# Side-chain substitutions in a minibinder against an alpha/beta hydrolase

The site considered here poses a problem of mixed chemistry. It offers a beta strand whose backbone can accept a partner, nonpolar side chains that are costly to leave in water, and polar groups that are costly to bury. A binder has to accommodate all of these with one fold.

The target is an alpha/beta hydrolase from an unclassified Exiguobacterium, and the sequence may represent only one domain of it. The binder is an 82-residue minibinder. All structures and changes in binding are computational predictions, and none has been confirmed by measurement.

Target sequence: MKLLPPKPFYYEGGERAVLLLHSFTSNPNDMKKLSRYLQQNHYSCYAPTLSGHVLPAEELLNYGPADWSQDVLDGYQLLQDKGFEQIAVVGLSLGGVLAVNYSPLICFAN

Starting binder: SAREARLERQMRALLAALRFLEERFGATIQAISIEPESPDRLAVTARFVTSDGRIGILDRNGRIVIWNPDGEVEEYDYSPDQ

Computed backbone of the complex, before any changes:
Amino acid sequence: MKLLPPKPFYYEGGERAVLLLHSFTSNPNDMKKLSRYLQQNHYSCYAPTLSGHVLPAEELLNYGPADWSQDVLDGYQLLQDKGFEQIAVVGLSLGGVLAVNYSPLICFAN
Amino acid sequence: SAREARLERQMRALLAALRFLEERFGATIQAISIEPESPDRLAVTARFVTSDGRIGILDRNGRIVIWNPDGEVEEYDYSPDQ
């Protein structure tokens, strides 16, 4: 049995959505326990893979803040396309920096 | 493992912040960041909108600042275990 690479996931849980951003040396699998807790509390959760993070470590040298910001916007758009109006962006370490910097753009989009 | 324990602490801090801000202010949360400051300390920051539409922040020192329309600020202590 082969271990499968970590993939983005979505857990449906309620009308409020959370875009979960993993940390710099992490991947979406680390978000699964948190996503289950959020789901149990009636949040729907989407956890993308930030560009370069599932690949060999040297691949991260090919990506930077602009690529990861686009990953956040893409994930936010995915949740908007599902019909969510209340979307929180939540992150750990790198994901947290992206979440905080992303908020002004979301405010303008409403 | 040490990695698993760190993730568990981060998860607990995140859930505590979500619950506190939603229960205390009726907050619509825009962003939350959990950053390790040291092996034993996490910094939690957040940006949110109150139920009556005011912008608020939780800073890394456990202070909450909410801006009123008149330019005055309200300050509160972050106390997630209450």
């Amino acid at each position: 049995m082969k271990l499968l690479p970590p993939k983005p996931f979505y857990y449906e849980g309620g009308e409020r959505a959370v875009l979960l951003l993993h940390s710099f040396t992490s991947n979406p699998n680390d978000m699964k326990k948190l996503s289950r807790y959020l789901q149990q509390n009636h949040y729907s959760c989407y956890a993308p893979t930030l560009s370069g993070h599932v690949l060999p470590a040297e691949e991260l040298l090919n990506y930077g803040p602009a690529d990861w910001s686009q990953d956040v916007l893409d994930g936010y758009q995915l949740l908007q396309d599902k019909g969510f109006e209340q979307i929180a962006v939540v992150g750990l370490s790198l994901g947290g920096v992206l979440a905080v910097n992303y908020s002004p753009l979301i405010c303008f989009a409403n | 493992s040490a990695r698993e324990a760190r993730l568990e602490r981060q998860m607990r801090a995140l859930l505590a912040a979500l619950r506190f801000l939603e229960e205390r202010f009726g907050a619509t949360i825009q962003a939350i960041s959990i950053e390790p400051e040291s092996p034993d300390r996490l910094a939690v920051t957040a940006r949110f909108v109150t139920s009556d539409g005011r912008i608020g922040i939780l800073d890394r020192n456990g202070r909450i600042v909410i801006w009123n329309p008149d330019g005055e600020v309200e300050e509160y202590d972050y106390s997630p275990d209450q």

In the starting model, the binder's first helix lies against target Lys33, Leu34 and Tyr37, while its first strand pairs with the target backbone at Val89, Gly91 and Ser93. Each mutant carries one substitution in the binder and is compared with the baseline, the best design up to that point.

## The first helix and the loop after the first strand

Changing glutamate 23 to aspartate essentially leaves predicted binding as it was. Neither side chain makes a lasting contact with the target from this helical position, so shortening it while keeping the charge costs no interaction and adds none.

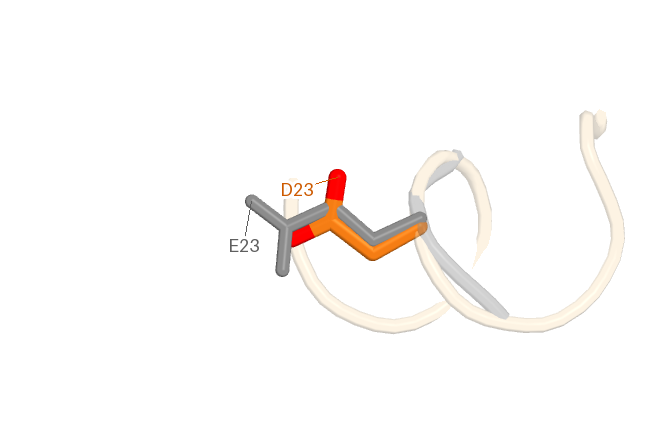
Glutamate 23 to aspartate, with the old binder overlaid on the new pose, the old side chain gray and the new one orange; target residues, blue in these close-ups, are too distant to appear here. The close-ups each come from a single predicted structure, whose polar contacts are dashed; the discussion ignores those that don't recur across predictions.

Predicted binding strength for the glutamate 35 to tryptophan mutant seems level with the baseline. In this loop, the glutamate grazes target Ser93, and the much larger indole only brushes Ser93 and Val97. Binder Ser33 gains a hydrogen bond to the backbone of target Gly96 and binder Ile34 meets target Val90, while binder Gln10 leaves target Leu92. The ring probably buries too little surface to matter.

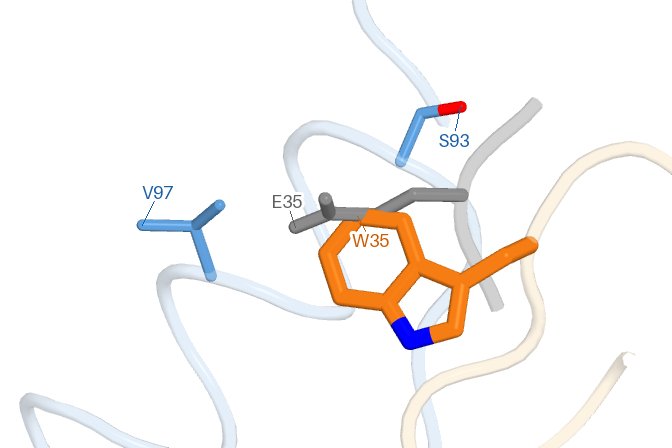
Glutamate 35 to tryptophan, with target Ser93 and Val97.

For arginine 3 to lysine, the predicted effect on binding is neutral. Both residues form a salt bridge from the start of the helix to target Asp30, which suggests that either positive group serves this purpose.

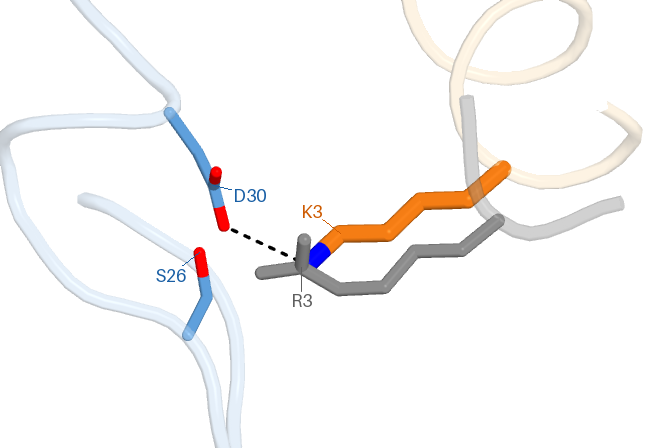
Arginine 3 to lysine, with target Ser26 and Asp30.

When the binder is modified by leucine 15 to methionine, its computed affinity holds steady. The leucine rests against target Tyr37, and the longer, more flexible methionine keeps this contact while also reaching target Asn41. Touching a polar amide with a nonpolar chain apparently adds little.

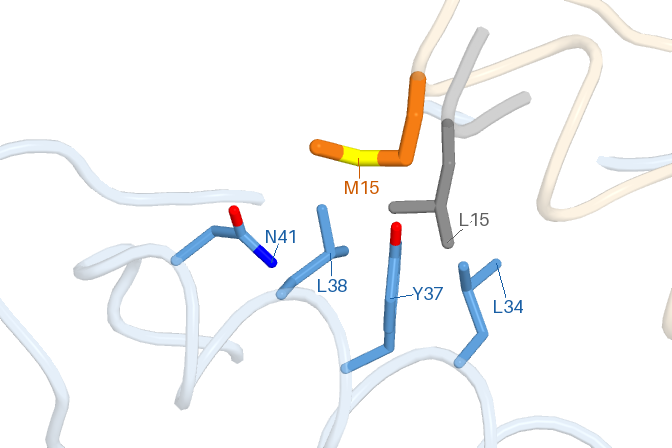
Leucine 15 to methionine, with target Leu34, Tyr37, Leu38 and Asn41.

With glutamate 35 to aspartate in place, the target is predicted to be engaged about as well as by the baseline. The shorter acid turns a glancing contact with target Ser93 into a hydrogen bond. Such a bond may do little more than replace one with water, and the similar result with tryptophan points to a tolerant position. None of the substitutions so far is carried forward.

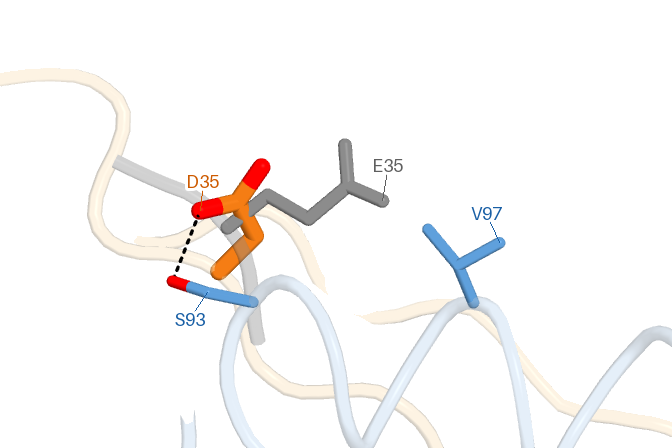
Glutamate 35 to aspartate, with target Ser93 and Val97.

Replacing leucine 7 with phenylalanine reduces predicted binding. The leucine lies against target Asp30, whereas the mutant cannot be placed on the target with confidence. A rigid aromatic ring may be too bulky for this part of the helix face, although the uncertain model cannot establish a clash.

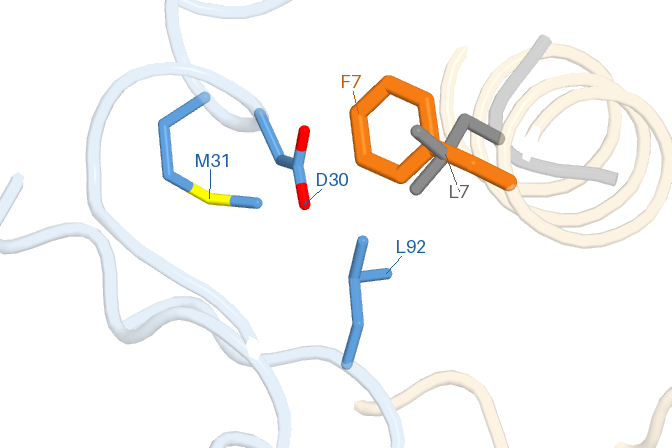
Leucine 7 to phenylalanine, with target Asp30, Met31 and Leu92.

Computed binding strength for the leucine 14 to lysine mutant seems lower than for the baseline. Leu14 sits against target Leu34 and Val90, bridging a helix and a strand of the target. The mutant has no reliable pose, plausibly because a charged amine would lose its hydration between these nonpolar residues. Both leucines, at 7 and 14, are retained.

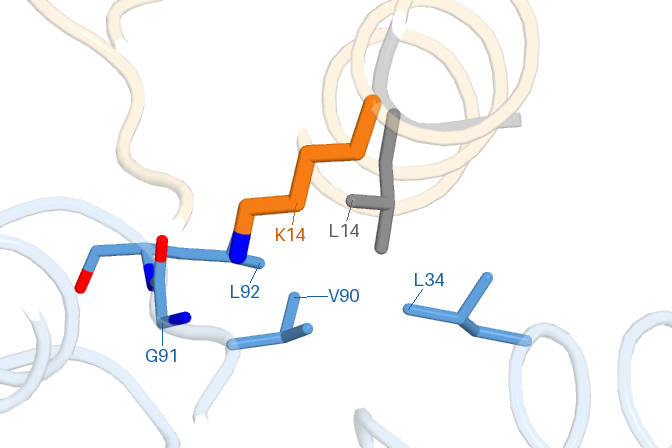
Leucine 14 to lysine, overlaid on the earlier design's pose, with target Leu34, Val90, Gly91 and Leu92.

For glutamate 37 to aspartate, the prediction is strongly favorable, and this mutant becomes the baseline. Neither acid has a persistent contact with the target from this loop position. Elsewhere, binder Leu7 gains contact with target Lys33 and binder Ile34 with target Val90. Binder Arg3 loses its salt bridge to target Asp30, and binder Gln10 leaves target Leu92. The shorter side chain may alter the loop's conformation and thereby the seating of the binder, but the contacts do not explain so large a gain.

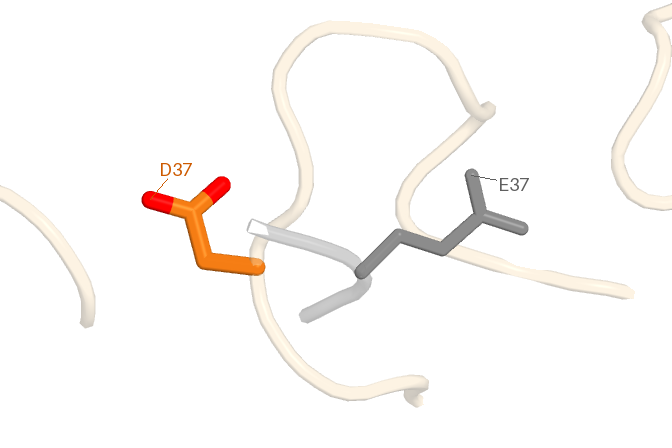
Glutamate 37 to aspartate, with the old binder overlaid on the new pose and no target residue near enough to draw.

## The second strand

When threonine 45 to isoleucine is introduced into the new baseline, predicted affinity falls sharply. Neither residue stays in contact with the target, yet binder Ile29 loses its packing against target Ala88, and binder Arg47 loses its hydrogen bond to the backbone of target Val100. Exchanging a hydroxyl for a larger nonpolar group may disturb the neighboring side chains in this background. The substitution is set aside.

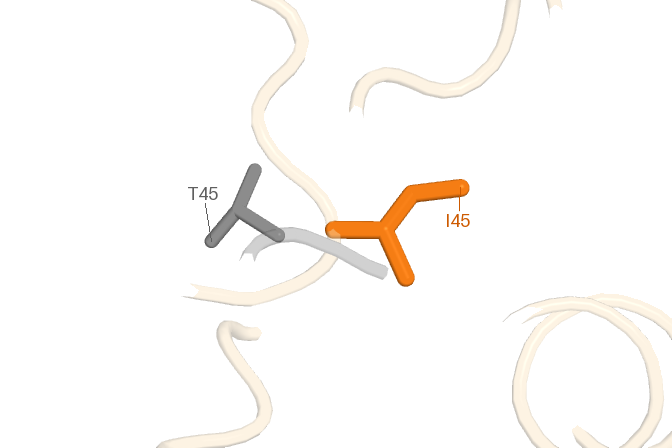
Threonine 45 to isoleucine, with the old binder overlaid on the new pose and no target residue within drawing range.

With arginine 47 to tyrosine in place, the modelled binder engages the target less well than the baseline does. The arginine hydrogen-bonds to the backbone of target Val100 and to Ser103, and it lies against Leu105. Tyrosine keeps no stable contact. A long, flexible chain ending in hydrogen-bond donors seems suited to this end of the target helix in a way that a stiff phenol is not, and Arg47 stays.

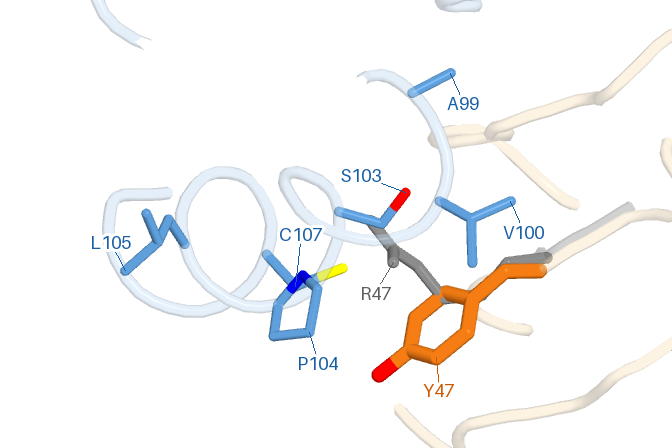
Arginine 47 to tyrosine, with target Ala99, Val100, Ser103, Pro104, Leu105 and Cys107.

## The paired strand and its surroundings

Changing isoleucine 32 to methionine weakens predicted binding. Both residues make backbone hydrogen bonds with target Val89 and Gly91 and pack against Val90, so the contacts do not distinguish them. Isoleucine is branched at its beta carbon and favors an extended backbone, which may hold the pairing more firmly than flexible methionine can.

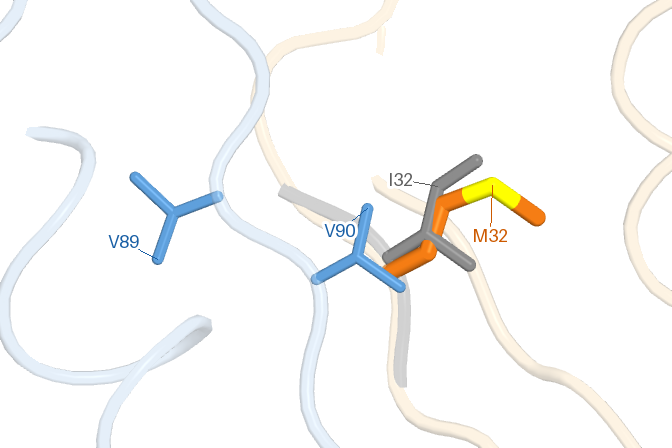
Isoleucine 32 to methionine, with target Val89 and Val90.

Predicted binding strength for the glutamine 30 to glutamate mutant seems far lower than for the baseline. The backbone hydrogen bond to target Val89 survives. Binder Ile34 loses target Val90, while binder Arg3 and Gln10 recover their contacts with target Asp30 and Leu92. Since the two side chains have almost the same shape, the added charge or the loss of the amide donor is a possible cause.

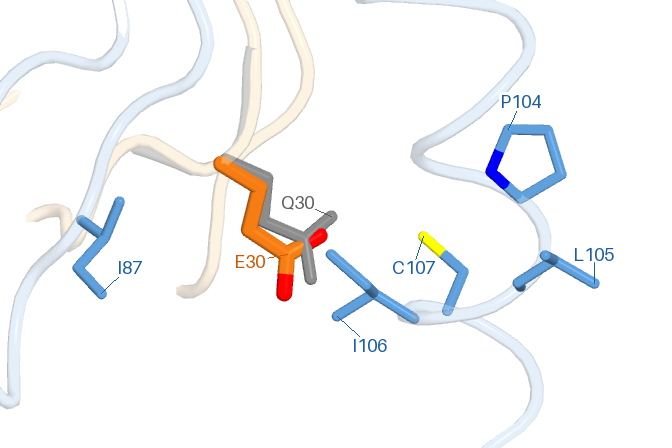
Glutamine 30 to glutamate, with target Ile87, Pro104, Leu105, Ile106 and Cys107.

For glutamine 30 to methionine, the computed effect is strongly unfavorable. Methionine keeps the backbone bond to target Val89 and adds packing against Leu105. Binder Arg3 and Leu7 meet target Asp30, and binder Gln10 meets target Leu92. However, binder Leu14 loses target Leu34, and binder Ile32 and Ile34 both lose target Val90. The local gain appears to come at the expense of central packing, and charge alone cannot account for the sensitivity of this position.

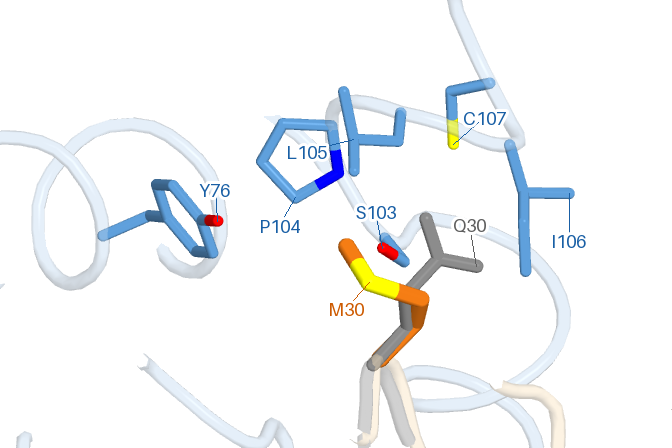
Glutamine 30 to methionine, with target Tyr76, Ser103, Pro104, Leu105, Ile106 and Cys107.

When the binder is modified by alanine 31 to lysine, its predicted affinity drops steeply. The alanine methyl group fits against target Ala99, and the mutant yields no trustworthy arrangement of the complex. A long, charged side chain probably finds neither room nor solvation between the paired strand and the target helix.

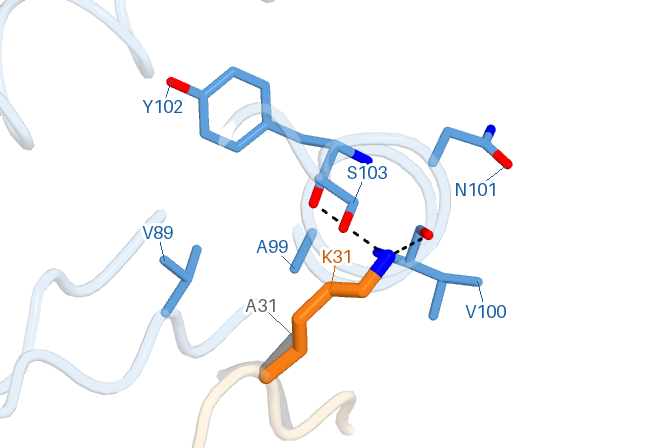
Alanine 31 to lysine, with target Val89, Ala99, Val100, Asn101, Tyr102 and Ser103.

With glutamine 30 to leucine in place, the target is expected to be engaged far less well than by the baseline. The backbone bond to target Val89 again persists, but binder Ile32 and Ile34 lose target Val90. The Arg3 salt bridge to target Asp30 and a hydrogen bond from binder Glu22 to target Tyr43 do not compensate. All three replacements of Gln30 remove its neutral amide and cost Ile34 its packing, suggesting that the amide indirectly helps seat the strand.

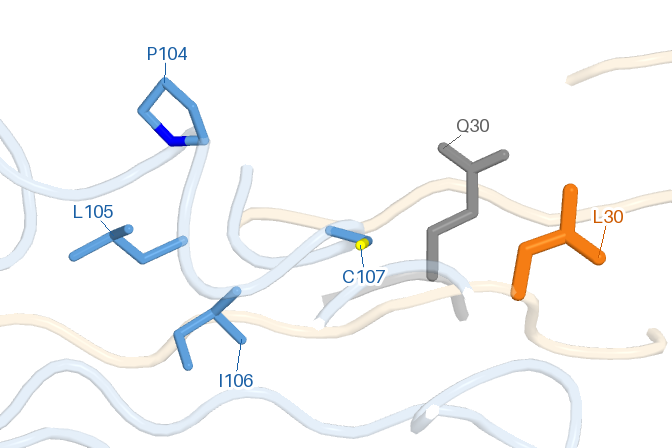
Glutamine 30 to leucine, with target Pro104, Leu105, Ile106 and Cys107.

Replacing isoleucine 32 with asparagine greatly reduces predicted binding. Where isoleucine pairs with the target strand and covers Val90, the asparagine mutant has no dependable pose. Asparagine is polar and a poor strand former, so this result and the milder loss with methionine both fit a preference for a beta-branched, nonpolar residue. Gln30, Ala31 and Ile32 all remain.

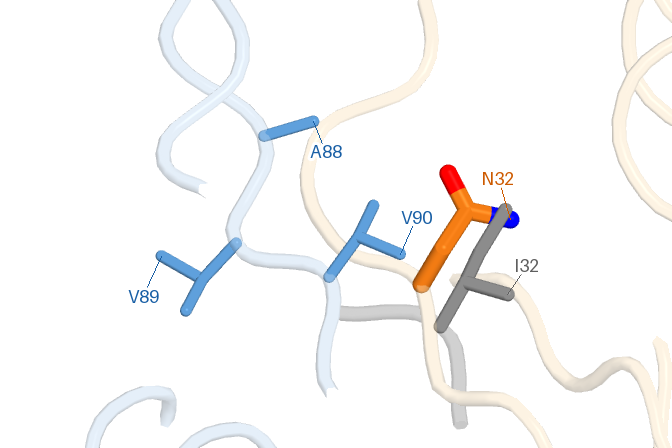
Isoleucine 32 to asparagine, with target Ala88, Val89 and Val90.

Computed binding strength for the isoleucine 29 to arginine mutant seems higher than for the baseline, which it now replaces. The isoleucine contacts target Ala88, whereas the arginine reaches Leu105, perhaps laying its methylene groups on the leucine while its charge stays in water. Binder Arg3 and Leu7 regain target Asp30, and binder Leu15 meets target Tyr43. Binder Ala31 and Ile34 lose target Ala99 and Val90, respectively, and Arg47 loses its bond to the backbone of target Val100. With so much rearranged, the gain cannot be assigned to one contact.

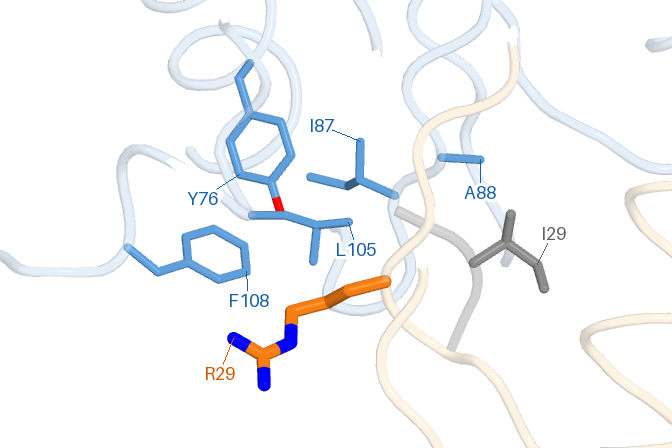
Isoleucine 29 to arginine, with target Tyr76, Ile87, Ala88, Leu105 and Phe108.

For threonine 45 to isoleucine, now tested alongside Arg29, the prediction is favorable, and the substitution is kept. Both side chains only skim target Val100. Binder Ile34 recovers target Val90, while binder Arg3 and Leu7 release target Asp30 and binder Glu22 no longer packs against target Tyr43. The same substitution causes a large predicted loss alongside Ile29, so its effect depends on position 29, possibly through the way the binder's strands settle on the target.

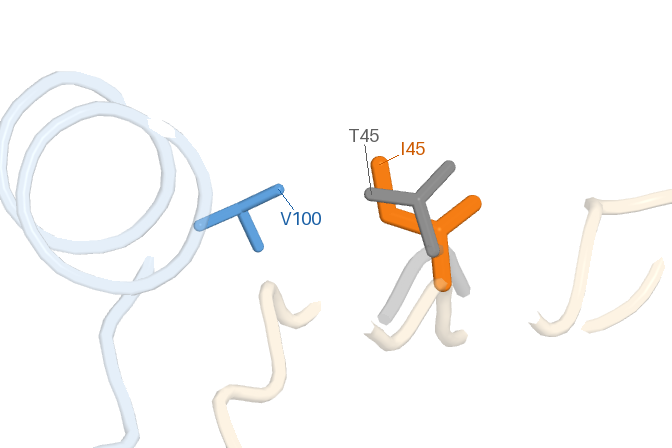
Threonine 45 to isoleucine, with target Val100.

## The interface as a whole

The best design combines glutamate 37 to aspartate, isoleucine 29 to arginine and threonine 45 to isoleucine. It is predicted to bind far better than the starting binder, with a confidently modelled interface.

Final binder: SAREARLERQMRALLAALRFLEERFGATRQAISIEPDSPDRLAVIARFVTSDGRIGILDRNGRIVIWNPDGEVEEYDYSPDQ

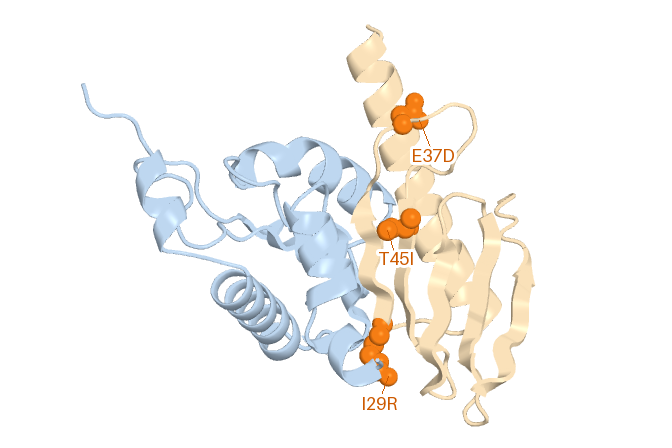
The final complex, with the target pale blue, the binder pale orange and the side chains that differ from the start shown as orange spheres.

The predictions favor a binder that pairs a strand with target Val89 and Gly91 through positions 30, 32 and 34. Along that strand they prefer a neutral amide at 30, a small residue at 31 and a beta-branched, nonpolar one at 32. Arginine is favored at 29 and 47, where the final model reaches target Leu105, Val100 and Ile106.

On the helix, Leu7, Met11, Leu14, Leu15 and Leu18 form a nonpolar face over target Lys33, Leu34, Tyr37, Leu38, Tyr43 and Val90. At its rim, binder Arg19 hydrogen-bonds to target Asn41 and binder Glu22 forms a salt bridge with target Arg16, although neither is tested by substitution. Positions 3, 15, 23 and 35 tolerate the changes tried. Aspartate at 37 is favored without a direct contact, and isoleucine at 45 only once Arg29 is present.

The models argue against lysine at 14 or 31, aromatic rings at 7 or 47, methionine or asparagine at 32, and acidic or nonpolar replacements for Gln30. They also caution against choosing a substitution merely because it adds a contact, since the predicted outcome here often seems to depend on how the whole binder is seated.